Reshaping a nanobody against a NifU domain

The surface this nanobody covers is the exposed edge of a beta strand and the helix beside it, on the NIF system FeS cluster assembly NifU N-terminal domain-containing protein of Pediococcus stilesii. All structures and outcomes here are computed, with no laboratory assay behind them.

Target sequence: MLESYTHQVELRNVECGDSFQVFALVEERQIKKISFVGEGCIISKASASMMIDSIHGTKIENIQKQVENFQNMILNKPFDENSLGDLVAFKSLNQFPTRVRCGMLPWHALIQILEEINE

Starting nanobody: EVQLQASGGGLVQAGGSLRLSCAASGSLSDGYWRAWYRQSPGKERELVAKSNHRGSEVADSVKGRFTISNDAAKNTVDLQMNSLKPEDTAVYYCNAFREFTIAGLEITYSVWGQGTQVTVSS

The predicted pose of the binder on its target:
């Protein structure tokens, strides 16, 4: 997928066997490129694709806000619906705990990259 | 942000030696392994050696020929490669990684340097 990258996160859900890899090119504290590969349920793949679309080409500050916004939506806390756009389709997942985990999987990987960029 | 820079690659005759060095631009916590990987054309990247504060390991294919050393004061990790063979020809990448578990997820987080070419001629 991504031939030139500086950061890689591998995630495996030990209970269901879903696995996911995130590759990112980080330069000057900015995510220049990001890609996802993995084997998992349709929900986690859809979440990853839509997450990439929502953060592509934006600055780290905005990516951090988008992560918080998505988490707030899933937790039934106040969130900015306009900022999430098509991601609001995942709101109904909060009724199904297993599906919430699938939807959050790619976001956990992004959170790890963002935490390391800030350190 | 930590950045890794590998150096020391080049062309060497079979039986020769090279020393690769990997410098880190910032501090890495104690939980990180420092590692060298290599990738030959058409193959997946493979671990060659890794080191942390407790010890080091080398792949079976290079055991007895390659040594990894970690210099915390200089913030470098070096790979000494002796008795080189043509099959050691690859792009060598230095890496820092850590593994942890959060909420039932096993996570491996890696930072990669750019590769350095090692070519061993017969």
């Amino acid at each position: 997928m991504l031939e030139s990258y500086t950061h890689q996160v591998e995630l495996r859900n030990v209970e269901c066997g879903d696995s996911f890899q995130v590759f990112a090119l980080v330069e000057e504290r900015q995510i220049k490129k990001i890609s996802f590969v993995g084997e998992g349920c349709i929900i986690s793949k859809a979440s990853a694709s839509m997450m990439i679309d929502s953060i592509h080409g934006t600055k780290i500050e905005n990516i951090q806000k988008q992560v918080e916004n998505f988490q707030n939506m899933i937790l039934n806390k106040p969130f900015d619906e306009n900022s999430l756009g098509d991601l609001v389709a995942f709101k109904s997942l909060n009724q199904f705990p297993t599906r919430v985990r699938c939807g959050m999987l790619p976001w956990h990987a992004l959170i790890q990259i963002l935490e390391e960029i800030n350190e | 942000e930590v950045q890794l820079q590998a150096s020391g690659g080049g062309l060497v005759q079979a039986g020769g030696s090279l020393r690769l060095s990997c410098a880190a631009s910032g501090s890495l916590s104690d939980g990180y392994w420092r590692a060298w990987y290599r990738q030959s054309p058409g193959k997946e990247r493979e671990l060659v050696a890794k080191s942390n504060h407790r010890g080091s390991e080398v792949a079976d294919s290079v055991k007895g020929r390659f040594t990894i050393s970690n210099d915390a004061a200089k913030n470098t990790v070096d790979l000494q490669m002796n008795s080189l063979k043509p099959e050691d020809t690859a792009v060598y990448y230095c890496n820092a990684f850590r593994e942890f578990t959060i909420a039932g997820l096993e996570i491996t987080y890696s930072v990669w340097g750019q590769g350095t070419q090692v070519t061993v001629s017969s």

Residues are numbered sequentially along each chain, without an antibody scheme. At the start, the binder's CDR3 loop and adjoining framework form backbone hydrogen bonds with target Thr6, Gln8, Glu10, Arg12 and Val14. Each round mutates the reference, meaning the best design up to that point.

1. Does Tyr32Trp make the nanobody a weaker binder? Its Tyr32, in CDR1, hydrogen-bonds to target Glu116. Prediction: No, a stronger one, and it becomes the reference. Trp32 has no lasting target contact. The backbone of binder Val2 now bonds to Glu116, while binder Arg98 loses its salt bridge there and binder Tyr109 its bond to target His7. These contacts do not readily explain the gain.

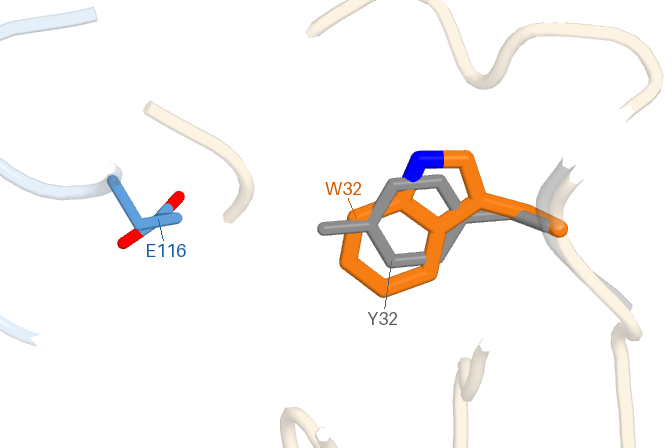
Tyr32Trp near target Glu116, with the old side chain gray, the new one orange and target residues blue. Each close-up shows one of several predicted models, with close polar atoms joined by dashes; the discussion ignores those that don't recur across predictions.

2. Does Glu106Asp make a better binder? In CDR3, Glu106 lies against target Arg12 and Val14, holding Arg12 by a salt bridge and backbone pairing. Prediction: No, a worse one. Only the backbone pairing survives, probably because aspartate is too short to make the same side-chain contacts.

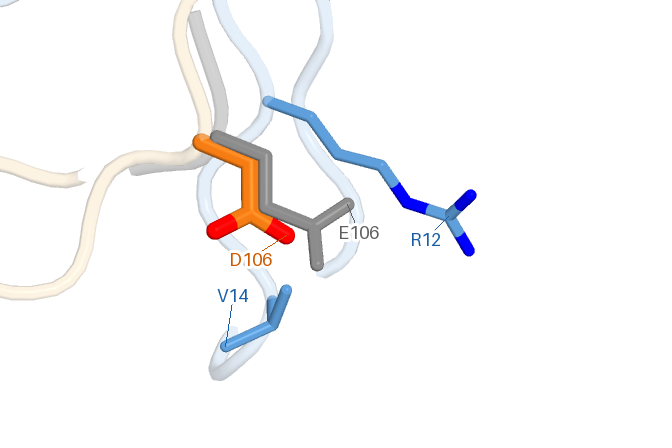
Glu106Asp beside target Arg12 and Val14.

3. Does Tyr109Phe damage the interface? This CDR3 tyrosine nestles against target Val9, Gln112, Ile113 and Glu116. Prediction: No, binding likely benefits, and the mutation is kept. Phe109 retains those neighbors and adds His7; binder Val111 meets target Glu116, and binder Glu1 bonds to the backbone of target Arg29. A partly greasy site plausibly prefers a ring without a hydroxyl to satisfy.

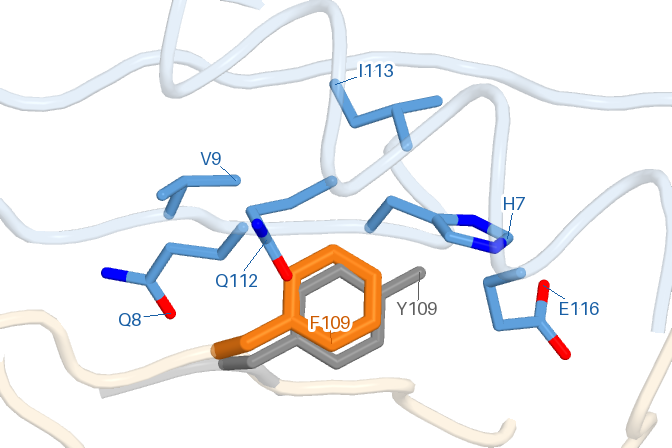
Tyr109Phe among target His7, Val9, Gln112, Ile113 and Glu116.

4. Do Ser29Asp, Leu105Ile and Ile107Tyr hurt binding? Ser29, in CDR1, has no steady contact. In CDR3, Leu105 touches target Asn13, Leu105 and His108, and Ile107 touches target Leu11. Prediction: No, they help, and all carry forward. Asp29 stays clear of the target, Ile105 rests on target Leu11 and Leu105, and Tyr107 spans Leu11 and Gln112, though binder Val111 leaves Glu116. Better coverage between strand and helix may be responsible, but no single mutation can be credited.

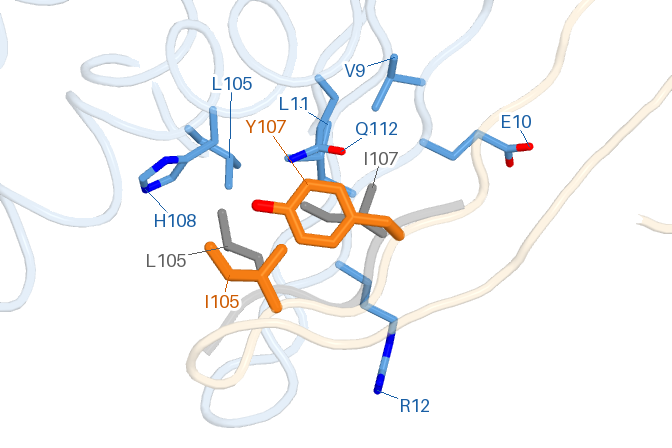
Leu105Ile and Ile107Tyr near target Leu11, Leu105, His108 and Gln112.

5. Do Glu99Pro, Ile102Lys, Ala103Asp and Glu106Asp, all in CDR3, weaken binding? Glu99 and Ala103 lack steady contacts, Ile102 grazes target Gln112, and Glu106 holds target Arg12 and Val14. Prediction: No, they strengthen it, giving a new reference. Pro99, Lys102 and Asp103 make no lasting contact, Asp106 keeps only its backbone pairing, and binder Thr108 loses its packing against target Glu10. Since Glu106Asp alone was unfavorable, the others may compensate through loop shape; the contacts offer no explanation.

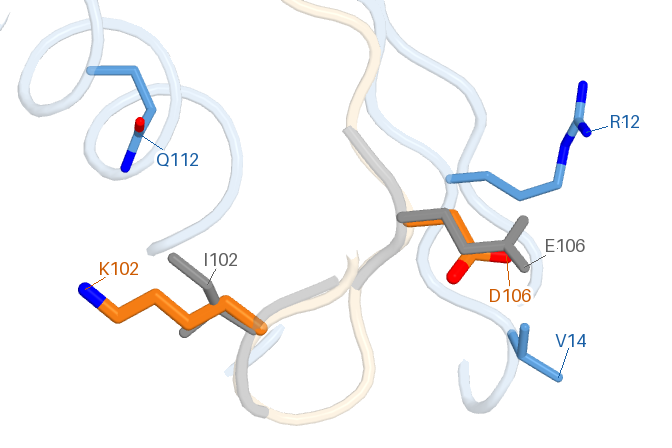
Glu106Asp and Ile102Lys with target Arg12, Val14 and Gln112.

6. Do Tyr107Glu, Thr108Ser, Phe109His and Ser110Thr improve the binder? Tyr107 covers target Leu11, His108 and Gln112, Phe109 sits between strand and helix, and Thr108 and Ser110 pair with the backbone of target Glu10 and Gln8. Prediction: No, it is far worse, and cannot be placed reliably on the target. Putting charged or polar groups where two rings covered hydrophobic surface is a plausible cause.

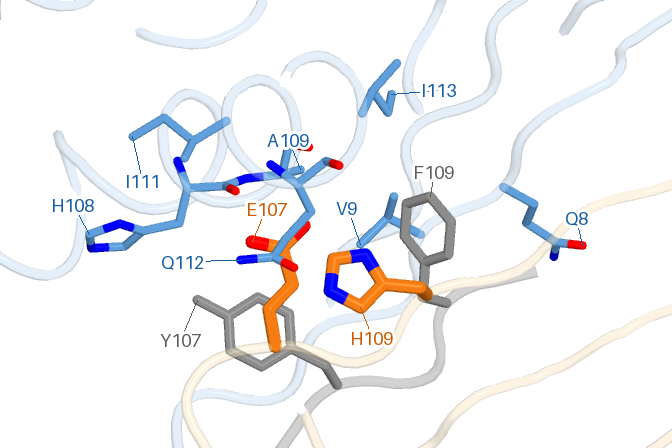
Tyr107Glu and Phe109His, overlaid on the reference pose, near target Val9, His108, Gln112 and Ile113.

7. Is the interface harmed by Phe100Tyr? This CDR3 ring leans on target Gln112. Prediction: Yes, binding likely suffers. Tyr100 keeps that contact and adds a hydrogen bond to Gln112, but binder Tyr107 loses Gln112, and binder Ile105 trades target His108 for Asn13. The new bond may not repay the cost of taking these polar groups out of water.

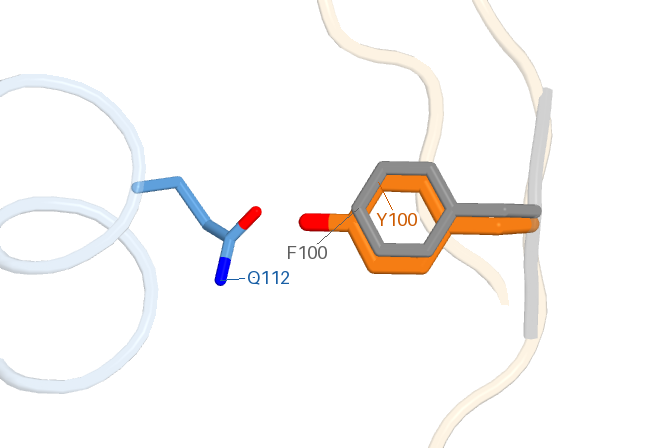
Phe100Tyr against target Gln112.

8. Does Asp103Pro hurt binding? Binder Asp103 has no persistent target contact. Prediction: Yes, it hurts greatly. The nanobody docks differently, with Pro103 touching target His56 and bonding to it through the backbone. Proline's restricted backbone may disfavor the loop shape that suits the original site.

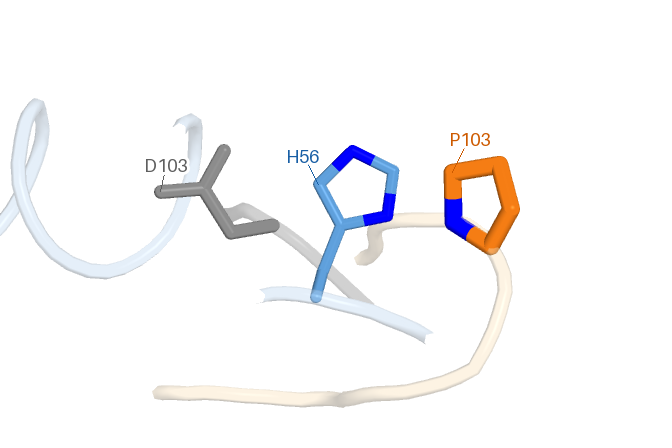
Asp103Pro by target His56, with the previous binder overlaid on the new pose.

9. Does Ile105Val make a weaker binder? Ile105 touches target Leu11, Leu105 and His108. Prediction: No, binding is about unchanged, and the reference stays. Val105 keeps both leucines and swaps His108 for Asn13. Binder Tyr107 loses His108 and Gln112, while binder Val111 regains Glu116. A smaller branched side chain apparently covers the leucines well enough.

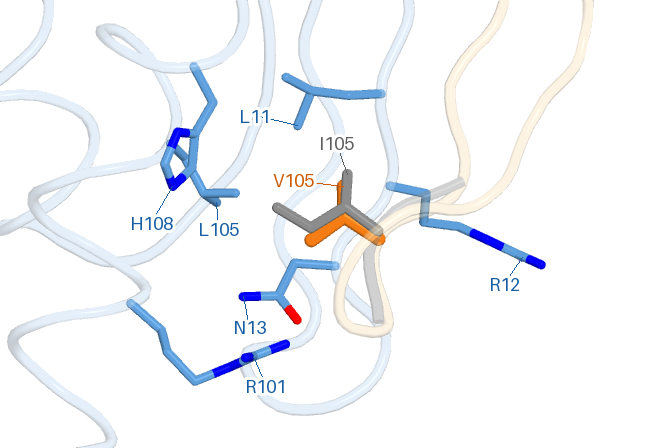
Ile105Val near target Leu11, Asn13, Leu105 and His108.

10. Do Gly104His, Ile105Trp and Ser110Gln make a better binder? Gly104 skims target Arg12, Asn13 and Val14, Ile105 covers the target's leucines, and Ser110 pairs with target Gln8. Prediction: No, a much worse one, with no dependable binding arrangement. Larger side chains may crowd the loop, though their effects cannot be separated here.

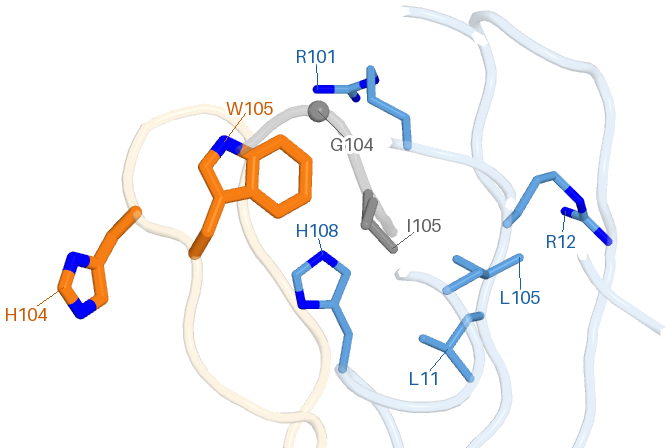
Ile105Trp and Gly104His, overlaid on the reference pose, near target Leu11, Arg12, Leu105 and His108.

11. Do Gly104Arg, Tyr107Trp, Phe109Leu and Val111Thr damage the interface? Gly104 skims the target strand's end, Tyr107 and Phe109 bridge strand and helix, and Val111 brushes target Thr6, His7 and Glu116. Prediction: Yes, binding likely suffers severely, and no credible complex emerges. Losing the glycine or reshaping either aromatic contact could be responsible.

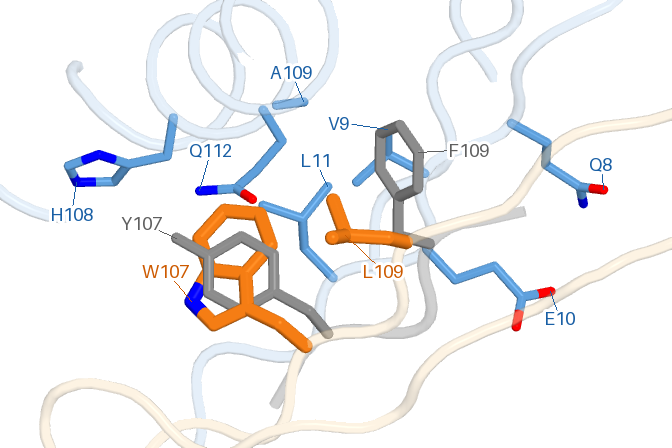
Tyr107Trp and Phe109Leu, overlaid on the reference pose, near target Val9, Leu11, His108 and Gln112.

12. Do Asp103Ser, Gly104Met, Asp106Pro and Tyr107Ile hurt binding? Asp103 is free of steady contacts, Gly104 skims the strand's end, Asp106 pairs with target Arg12, and Tyr107 covers target Leu11, His108 and Gln112. Prediction: Yes, badly, leaving the binder's placement uncertain. Proline lacks the backbone NH used in strand pairing, making it one suspect alongside the lost glycine.

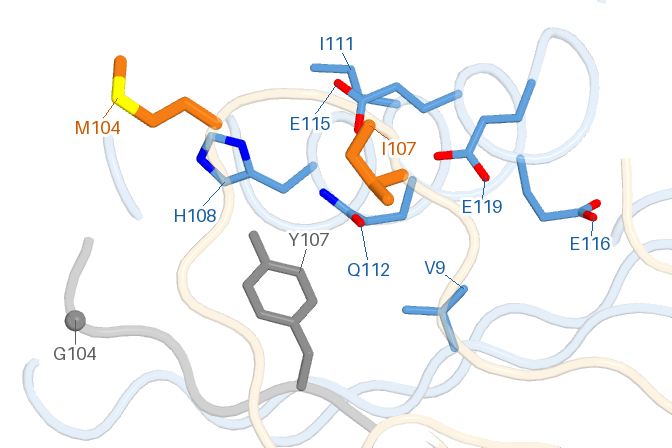
Tyr107Ile and Gly104Met, overlaid on the reference pose, with target Val9, His108, Gln112 and Glu116.

13. Do Asp106Glu, Phe109Tyr and Ser110Gly weaken binding? Asp106 and Ser110 pair with target Arg12 and Gln8, and Phe109 contacts target His7, Val9, Gln112, Ile113 and Glu116. Prediction: Yes, it is far weaker. Backbone pairing persists, salt bridges return from binder Glu106 to Arg12 and binder Arg98 to Glu116, and Tyr109 bonds to His7. However, Tyr109 leaves Gln112 and Ile113, while binder Val2, Ile105 and Tyr107 also lose helix contacts. Poorer packing, perhaps with a floppier strand at Gly110, seems to outweigh the polar gains.

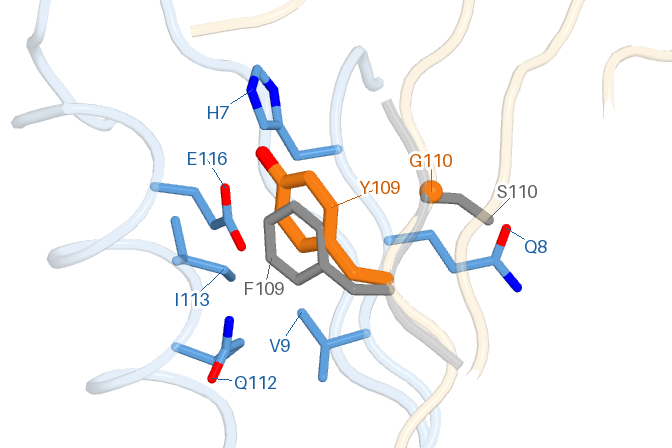
Phe109Tyr and Ser110Gly near target His7, Gln8, Val9, Gln112, Ile113 and Glu116.

14. Does Asp103Lys make a better binder? Asp103 has no regular partner on the target. Prediction: No, a far worse one, without a trustworthy docking position. Contacts cannot explain this; reversing the charge may unsettle the loop.

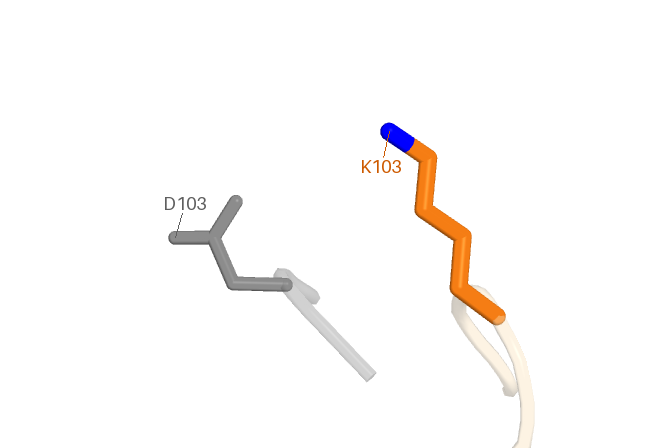
Asp103Lys overlaid on the reference pose, with no target residue near enough to draw.

15. Does Gly104Lys damage the interface? Gly104 only lightly meets target Arg12, Asn13 and Val14. Prediction: Yes, binding likely suffers greatly, and no convincing fit is found. This isolates a position also changed in rounds 10 to 12, suggesting that the turn needs glycine's small size or backbone freedom.

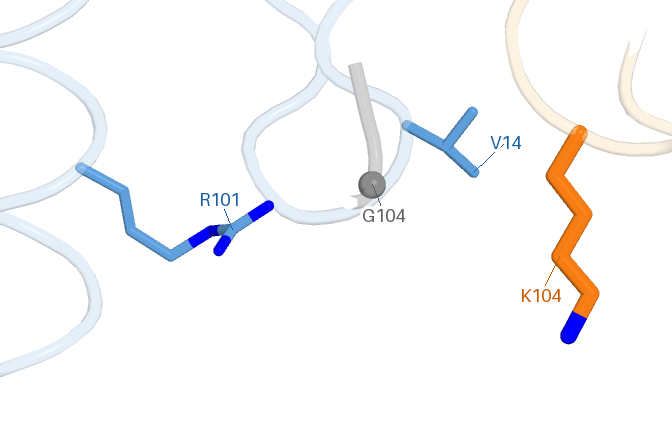
Gly104Lys, overlaid on the reference pose, near target Val14 and Arg101.

16. Does Tyr107Phe hurt binding? Tyr107 lies across target Leu11, His108 and Gln112. Prediction: Yes, it does. Phe107 keeps Leu11 and His108 but loses Gln112. The hydroxyl may suit this polar rim, although the same contact vanished without penalty in round 9.

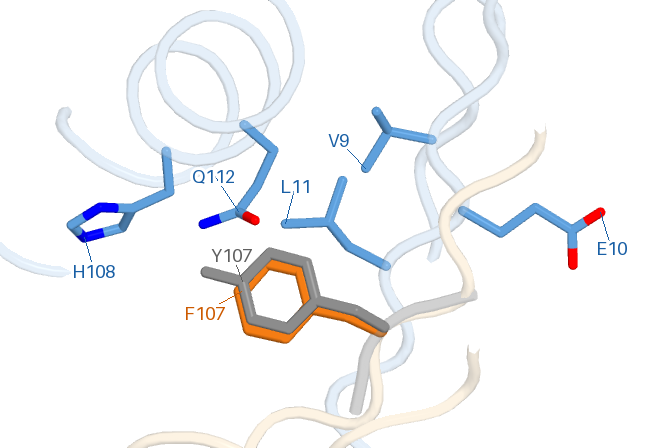
Tyr107Phe near target Leu11, His108 and Gln112.

17. Does Phe100Ile make a weaker binder? Phe100 rests against target Gln112. Prediction: Yes, weaker. Ile100 hardly reaches Gln112, suggesting that a broad, flat ring covers this spot better than a short branched chain.

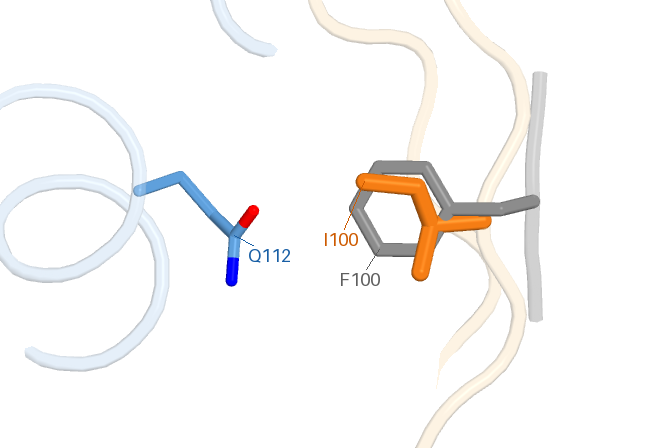
Phe100Ile beside target Gln112.

The best design overall comes from round 5 and also carries the mutations of rounds 1, 3 and 4. It is predicted to bind far better than the start, with a confidently modelled interface.

Final nanobody: EVQLQASGGGLVQAGGSLRLSCAASGSLDDGWWRAWYRQSPGKERELVAKSNHRGSEVADSVKGRFTISNDAAKNTVDLQMNSLKPEDTAVYYCNAFRPFTKDGIDYTFSVWGQGTQVTVSS

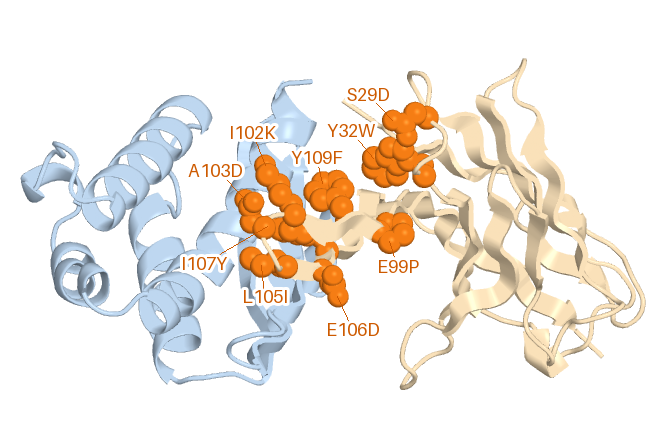
The final complex, with the target pale blue, the binder pale orange and side chains changed from the start as orange spheres.

For this target, the predictions favor a binder that extends the edge strand, pairing positions 106, 108, 110 and 112 with the backbone of target Arg12, Glu10, Gln8 and Thr6. Alongside, they favor Phe109 against target Val9 and Ile113, Tyr107 across target Leu11, His108 and Gln112, unhydroxylated Phe100 on Gln112, and isoleucine or valine at 105 over target Leu11 and Leu105. Glutamate beats aspartate at binder position 106 when tested alone, although the best design carries aspartate.

The predictions disfavor replacing binder Gly104, putting proline or lysine at 103, and giving up aromatic packing for extra polar bonds. Even residues with little target contact can decide the computed outcome, probably by shaping the loop.